# Mutating an antibody Fv against a Microbacterium cupin

The target, a cupin type-2 domain-containing protein from an unclassified Microbacterium: MTTDSSRLIAAGTRDLEEQNPFREGRIAPAKAMDGPGFKLRHLAFDAGVVMREHSAPVPLLLHVASGRVLLRIDDAEHELLPGAVFYIAPKVPHEVEASEPSRLLLTLIG

The starting antibody Fv: VH: DVQLQESGPSLVKPSQTLSLTCSVTGDSISDGFWSWIRKFPGNRLEYMGYVYLFNQTAYNPSLKSRISITRDTSKNQYYLDLNSVTTEDTATYYCANEEGEYWGQGTLVTVSA VL: DIVLTQSPATLSVTPGNSVSLSCRASQSVKNNLHWYQQKSHESPRLLIKFASTSLSGIPSRFSGSGSGTDFTLSINSVETEDFGMYFCQQDKSAIDTFGGGTKLEIK

Co-folded model of the target and the binder:
């Protein structure tokens, strides 16, 4: 077993689309990478799909790679556009709704 | 070296609930994508659904409200509950990761009066 | 529902010869088409994902091609260990579906 010093996961949105095509009416999940001390996940939301209220046991960085989502957390609603980065502490409940086809990259730390 | 293993009853009576457990070793289920698939007599495969990040689920609409897939991360197990079974639910049931790279051995469940 | 039609239902081949297995979708699945092998008394084994991407450890004699509605799994120089069932599966639509399978058997 070898340990990579670096790895290209996706060079841009075109790679993300090829690696994880949208699925109708639901979230298409992909394991982008399991790394040392982190896990990167790619979630492709069809338009109107909601990831209902949930929490993670570890710190979470939420990145919007494409599309447009609404993040509901701490009794507030945030509109997140491509390039957005949002930090969520462990065990904090949140909900994500895609208003259009959207791609999220989630980094689970620890 | 991820391993999955199904467990549960091999015989269930019509109208009852079929309940199966998938035990996972070699990886944590908390941040993965975990599926149930079944194979009917005659080699027909049916994708039933999966549970993934933060207890989110996606189910085959043909199973409608009869199916529930849940997990217990403290035991590193996930579960299938299929309500109101009939003889047409007789099949070999498999657990697998959603990507299809790791499968359990399969368990035959017979639904018979 | 997207129906996947596999042909032929049974394919008899002498080891060493090459074969092609067909999977046709009732509507476009783009590249959301995957190929599995299942030998007797074993669990399904994923061979090809997204029409043409081979999984690590899959012998190079297996290859996939096609997009949209017409897909092919090719096996060059069939070996005795290759006999068994082959299934295609799509995950483009809200309902994942499998084809009915092709049985590859010794001639």
């Amino acid at each position: 077993m070898t340990t990579d010093s670096s790895r290209l996961i996706a060079a841009g949105t075109r790679d993300l689309e090829e690696q994880n095509p949208f699925r109708e009416g639901r979230i298409a999940p992909a394991k982008a990478m399991d790394g040392p001390g982190f896990k990167l996940r790619h979630l492709a939301f069809d338009a109107g799909v909601v990831m209902r209220e949930h929490s993670a046991p570890v710190p979470l960085l939420l990145h919007v790679a494409s599309g447009r989502v609404l993040l509901r957390i701490d009794d507030a609603e945030h509109e997140l556009l491509p390039g957005a980065v949002f930090y969520i502490a462990p065990k904090v409940p949140h909900e994500v709704e895609a208003s259009e086809p959207s791609r999220l990259l989630l980094t689970l730390i620890g | 070296d991820v391993q999955l293993q199904e467990s549960g009853p091999s015989l269930v009576k019509p109208s009852q609930t079929l309940s199966l457990t998938c035990s996972v070793t070699g990886d944590s289920i908390s941040d993965g994508f975990w599926s149930w698939i079944r194979k009917f007599p005659g080699n027909r495969l049916e994708y039933m659904g999966y549970v993934y990040l933060f207890n989110q689920t996606a189910y085959n609409p043909s199973l409608k409200s009869r199916i529930s897939i849940t997990r217990d991360t403290s035991k590193n197990q996930y579960y299938l509950d299929l309500n109101s079974v009939t003889t047409e639910d007789t099949a070999t049931y498999y657990c697998a990761n959603e990507e299809g790279e790791y499968w359990g051995q399969g368990t035959l469940v017979t639904v018979s009066a | 529902d997207i129906v996947l039609t596999q042909s032929p239902a049974t394919l008899s081949v002498t080891p060493g010869n090459s074969v092609s297995l067909s999977c046709r979708a009732s509507q476009s699945v783009k590249n959301n088409l995957h190929w599995y092998q299942q030998k007797s008394h074993e669990s399904p084994r994923l061979l090809i994902k997204f029409a043409s991407t081979s999984l690590s450890g899959i012998p190079s004699r297996f290859s996939g091609s096609g997009s949209g509605t017409d897909f092919t799994l090719s096996i060059n120089s069939v070996e005795t260990e290759d006999f068994g069932m082959y299934f295609c599966q799509q995950d483009k639509s809200a309902i994942d579906t499998f084809g009915g399978g092709t049985k590859l058997e010794i001639k």

The site includes a target loop bearing Pro21, Arg23 and Arg26, strands bearing Ile27, Pro29, Lys31, Lys39, Arg41 and Leu43, and the stretch from Met51 to Ala56. Antibody residues are marked VH or VL and numbered sequentially along each chain; unmarked residues are the target's. All structures and outcomes are computed predictions of the interface, not measurements.

## 1. VH Q56E and VL A94Y

How does the starting design fare with VH Q56E and VL A94Y? It scores far below the start. Originally, VH Gln56 in CDR-H2 rests on Met51 and hydrogen-bonds to the Arg52 backbone, while the backbone of VL Ala94 in CDR-L3 bonds to Arg26. The mutant has no reliable modelled pose, so neither the added charge nor the added bulk can be singled out.

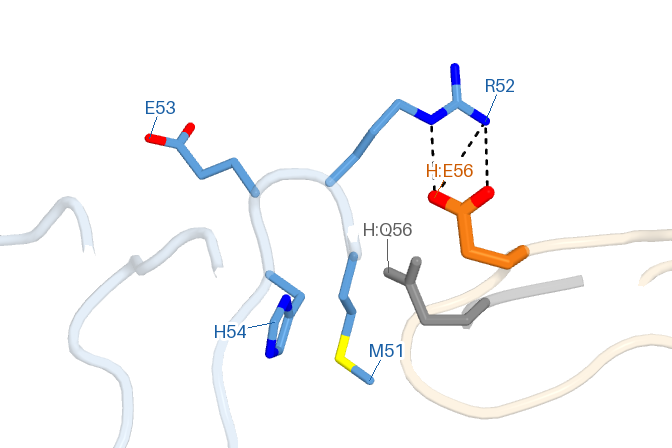
VH Q56E near Met51 and Arg52, with the old side chain gray, the new one orange and target residues blue. Each close-up shows one of several predicted models, with close polar atoms joined by dashes; a bond that most other predictions lack is treated as absent in the text.

## 2. VH Q56G

What happens with VH Q56G? It scores level with the start. Glycine gives up the Met51 and Arg52 contacts and VH Leu53 loses its packing, while VH Glu98 reaches Pro29 and VL Asp91 bonds to Arg26. The glutamine appears dispensable, so its loss alone is unlikely to explain design 1.

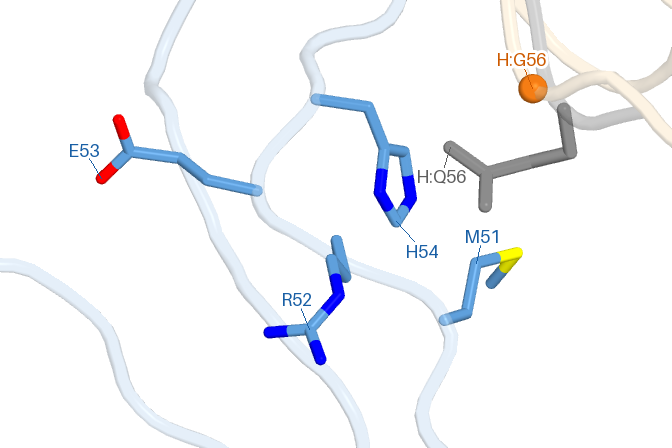
VH Q56G near Met51 and Arg52.

## 3. VH D31E

Does VH D31E, lengthening an acid in CDR-H1, matter? It is predicted to be tolerated, without gain. Like aspartate, glutamate forms a salt bridge with Lys39 and a backbone hydrogen bond to Arg41, though the Arg41 salt bridge disappears. The start remains the running best.

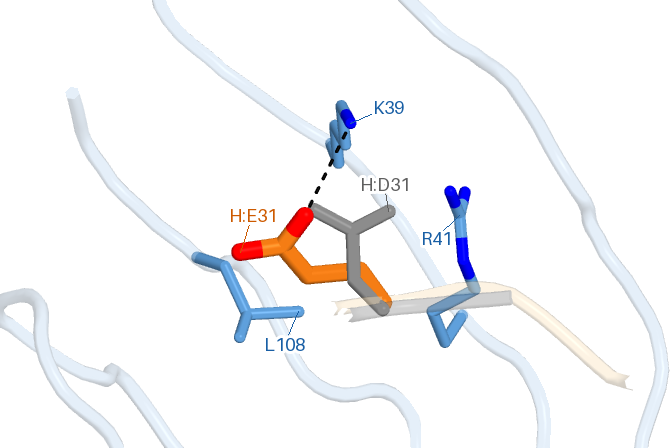
VH D31E near Lys39 and Arg41.

## 4. VH Y52I

What follows from VH Y52I in CDR-H2? It is expected to enhance affinity greatly and becomes the running best. Tyrosine packs against Ile27, whereas isoleucine contacts both Ile27 and Pro29. VH Phe33 also trades Leu43 for Ala30 and Lys31. A compact, branched hydrocarbon probably fits this nonpolar patch better and lets the neighbouring ring settle.

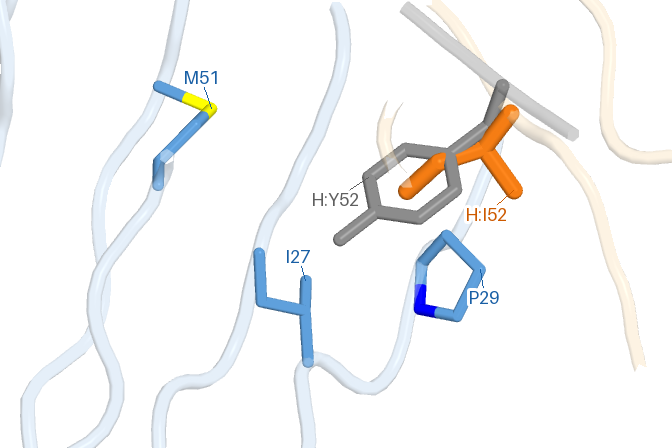
VH Y52I near Ile27 and Pro29.

## 5. VH E98Y

How does VH E98Y in CDR-H3 compare? It is superior by the score and is carried forward. Glutamate's salt bridge with Arg23 gives way to a hydrogen bond from tyrosine, which also packs on Pro29. Aromatic rings pair well with proline, which may explain the gain. An unfavorable approach of VH Asp27 to Asp34 also disappears.

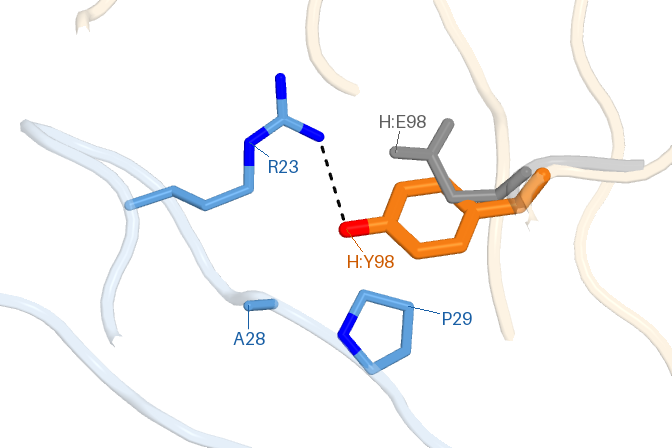
VH E98Y near Arg23 and Pro29.

## 6. VH D27G

What is the effect of VH D27G in CDR-H1? The score hardly moves, and the running best stands. The aspartate forms a salt bridge with Lys31, while glycine makes no lasting target contact. That ion pair seems to add little, although shifts elsewhere, including new packing of VL Ala94 on Arg26, complicate the comparison.

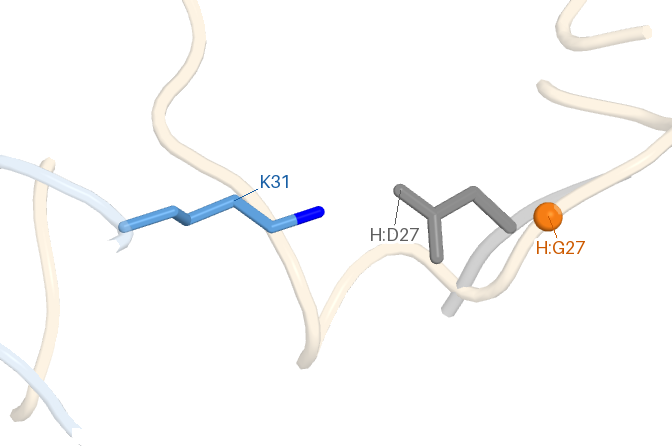
VH D27G near Lys31.

## 7. VH F33A and VH I52D

What do VH F33A and VH I52D do together? They are predicted to be severely damaging. VH Phe33 in CDR-H1 covers Pro29, Ala30 and Lys31, but alanine only grazes Pro29. Aspartate at VH 52 loses isoleucine's hold on Ile27 and Pro29. Stripping this nonpolar cover is the likely cause, though each mutation's share is unknown.

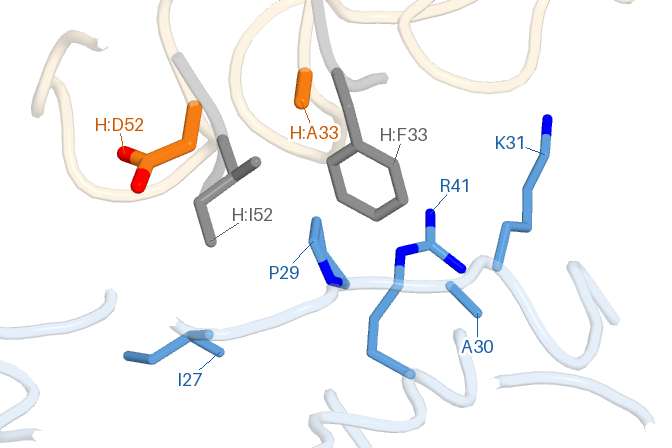
VH F33A and VH I52D near Ile27, Pro29, Ala30 and Lys31.

## 8. VH F33H

Where does VH F33H land? It scores below the running best. Histidine retains the Pro29 contact but loses Ala30 and Lys31. Its smaller, more polar ring apparently covers this strand less well than phenylalanine does.

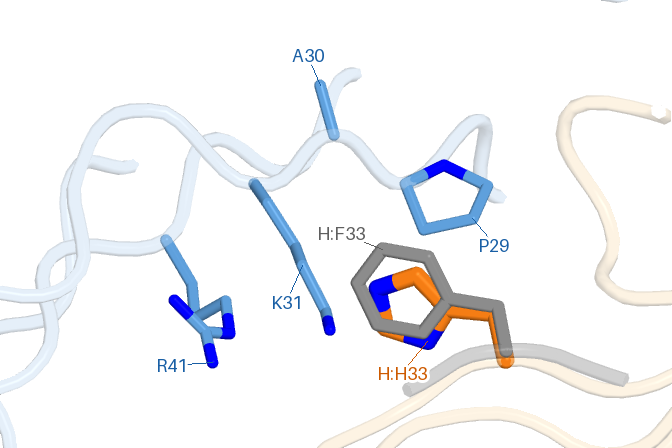
VH F33H near Pro29, Ala30 and Lys31.

## 9. VH F33I

And what of VH F33I? It is expected to reduce affinity sharply. Isoleucine also keeps only Pro29, while VH Asp27 approaches the like-charged Asp34 and VL Asn32 leaves Pro21. Hydrophobicity alone seems insufficient here. Histidine's milder penalty suggests that a flat ring matters too.

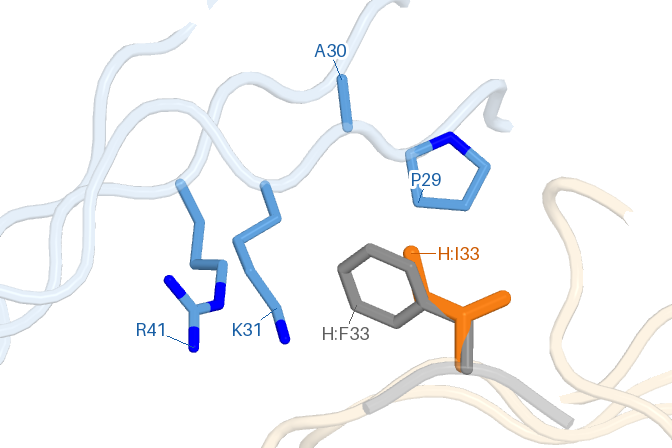
VH F33I near Pro29, Ala30 and Lys31.

## 10. VH E99S

Does VH E99S in CDR-H3 change the picture? It is predicted to be neutral and is not retained. Glutamate merely brushes Lys31, and serine has no consistent target contact, so there is probably little to lose at this position.

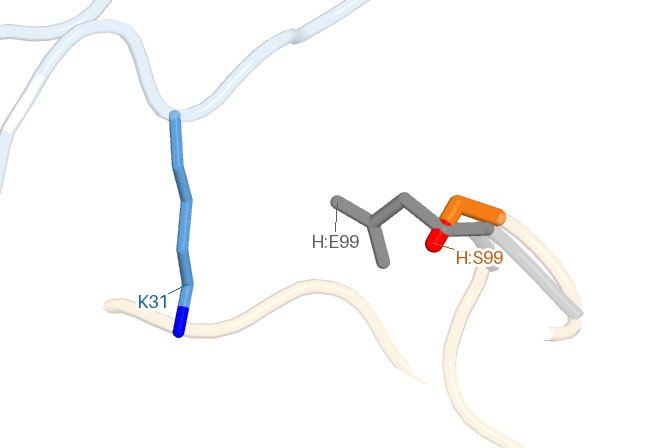
VH E99S near Lys31.

## 11. VH A58N and VL N32I

What comes of combining VH A58N in CDR-H2 with VL N32I in CDR-L1? The pair is predicted to be advantageous and becomes the running best. Both positions keep their packing partners, Arg26 for VH 58 and Pro21 for VL 32. VH Tyr50 and VH Tyr98 gain hydrogen bonds to Arg26, and VL Asp91 takes over the Arg23 salt bridge from VL Asp96. Isoleucine may suit the nonpolar proline, and asparagine may help organize the Arg26 contacts, but neither is tested alone.

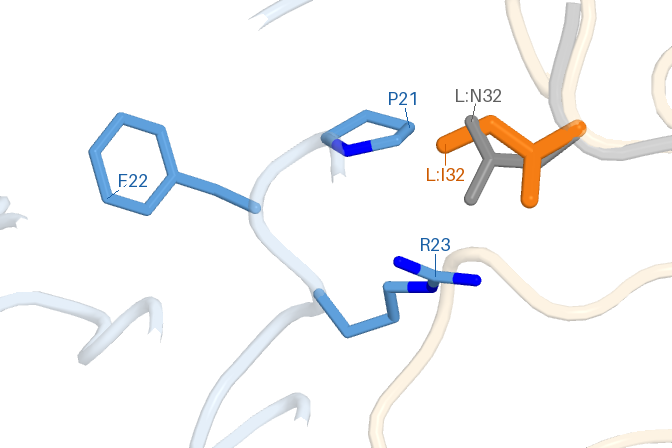
VL N32I near Pro21, Phe22 and Arg23.

## 12. VH Y98E and VL I32D

How do the acids introduced by VH Y98E and VL I32D fare? The design is inferior by the score. Glutamate restores the salt bridge with Arg23 but forfeits tyrosine's Pro29 packing and Arg26 hydrogen bond. Aspartate still touches Pro21, now placing a charge by a nonpolar ring, and VL Asp91 loses its Arg26 salt bridge. The result agrees with design 5, though either mutation could contribute.

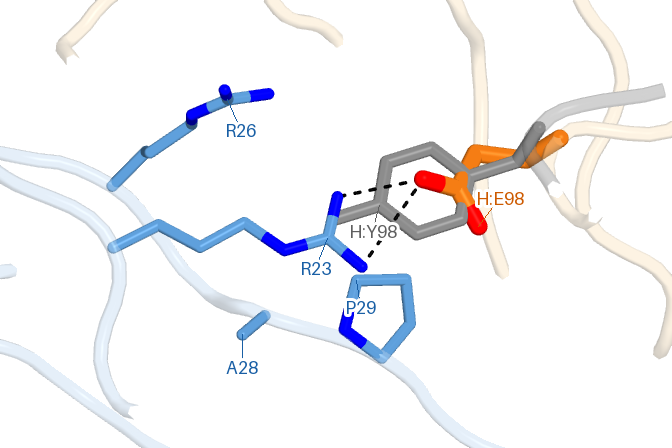
VH Y98E near Arg23, Arg26 and Pro29.

## 13. VH D31E

What does VH D31E do in the current running best? Predicted affinity is again essentially unchanged. Glutamate preserves the Lys39 salt bridge, reaches Leu108 and moves the backbone hydrogen bond from Lys31 to Arg41, while VH Ile52 slips off Ile27. Either acid appears to serve, and aspartate stays.

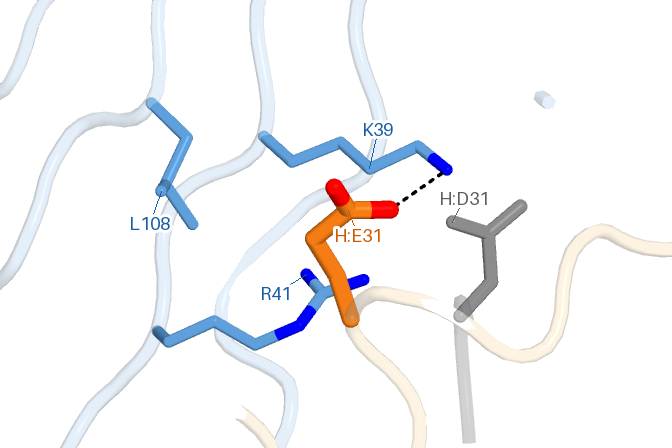
VH D31E near Lys39, Arg41 and Leu108.

## 14. VH Y98F

What happens when VH Y98F removes the hydroxyl? The design scores on a par with the running best, which keeps tyrosine. Phenylalanine loses the Arg26 hydrogen bond yet still packs on Pro29. This suggests that the ring supplies most of the benefit seen in design 5.

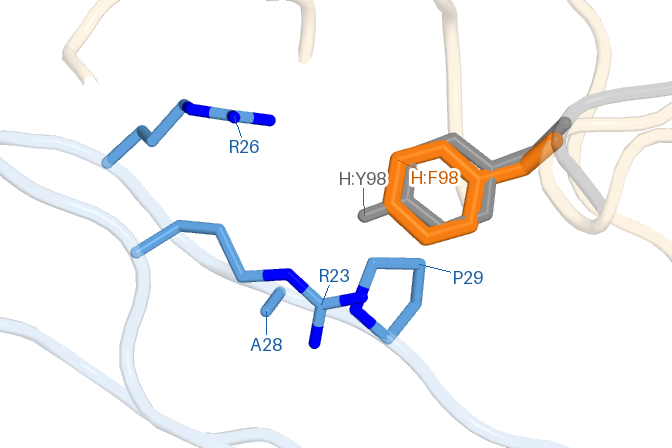
VH Y98F near Arg26 and Pro29.

## 15. VH D27E and VH L53Y

How does pairing VH D27E with VH L53Y turn out? It is expected to reduce affinity. Glutamate maintains the Lys31 salt bridge. Tyrosine, in CDR-H2, keeps leucine's packing on Arg41 and Leu43 and adds a hydrogen bond to Arg41, but VH Phe54 loses Leu108. The larger ring may crowd its neighbour, although the two mutations are not separated.

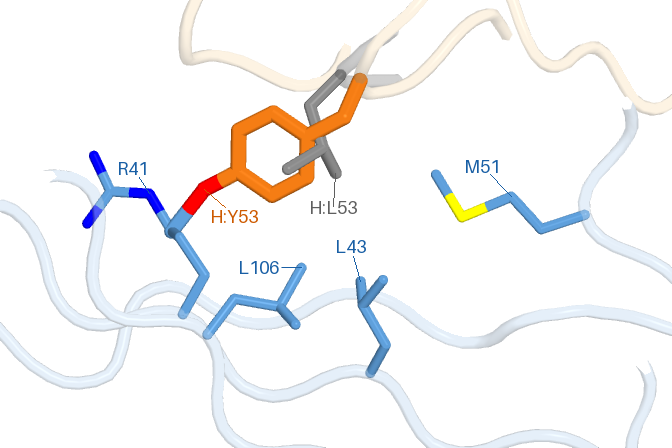
VH L53Y near Arg41 and Leu43.

## 16. VH L53I

What is the outcome of VH L53I? It is predicted to be tolerated, leaving the running best in place. Isoleucine holds Leu43 but loses leucine's contact with Arg41. A similarly sized aliphatic side chain seems adequate here.

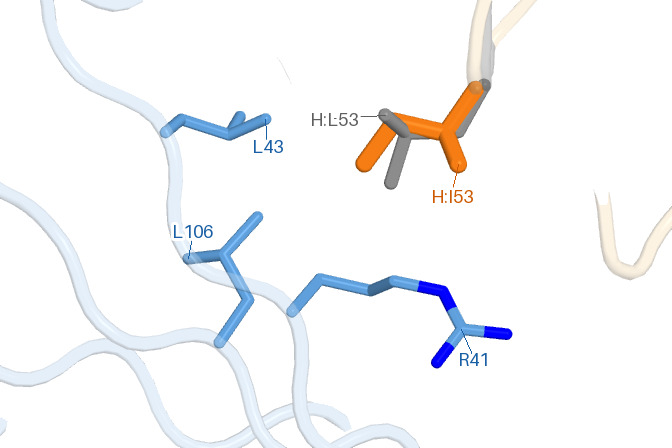
VH L53I near Arg41 and Leu43.

## The overall best and what the target wants

Design 11 is the overall best and scores far above the start, with a confidently modelled interface. It carries VH Y52I, VH A58N, VH E98Y and VL N32I.

Its sequence: VH: DVQLQESGPSLVKPSQTLSLTCSVTGDSISDGFWSWIRKFPGNRLEYMGYVILFNQTNYNPSLKSRISITRDTSKNQYYLDLNSVTTEDTATYYCANYEGEYWGQGTLVTVSA VL: DIVLTQSPATLSVTPGNSVSLSCRASQSVKNILHWYQQKSHESPRLLIKFASTSLSGIPSRFSGSGSGTDFTLSINSVETEDFGMYFCQQDKSAIDTFGGGTKLEIK

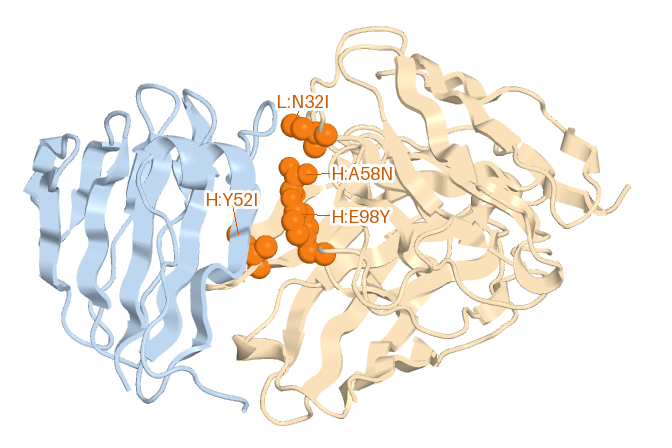
The whole final complex, with the target pale blue, the antibody pale orange and side chains that differ from the start as orange spheres.

Above all, the predictions favor close nonpolar packing around Pro29: phenylalanine at VH 33, isoleucine at VH 52, and tyrosine or phenylalanine at VH 98. They also favor VH Asn58 by Arg26 and VL Ile32 on Pro21, taken as a pair. Leucine or isoleucine suits VH 53 beside Leu43, and either acid suits VH 31 beside Lys39.

In the final model, VH Phe54 covers Met51, His54, Ala56 and Leu108, while VH Tyr50, VL Asp91 and VL Asp96 engage Arg26, but these positions are never varied. The side chains at VH 27, 56 and 99 appear individually dispensable.

The predictions argue against histidine or isoleucine at VH 33, and against the combinations in designs 1, 7, 12 and 15, whose individual mutations remain unresolved. Although the site is rich in arginine and lysine, they disfavor giving up packing on Pro29 for a salt bridge.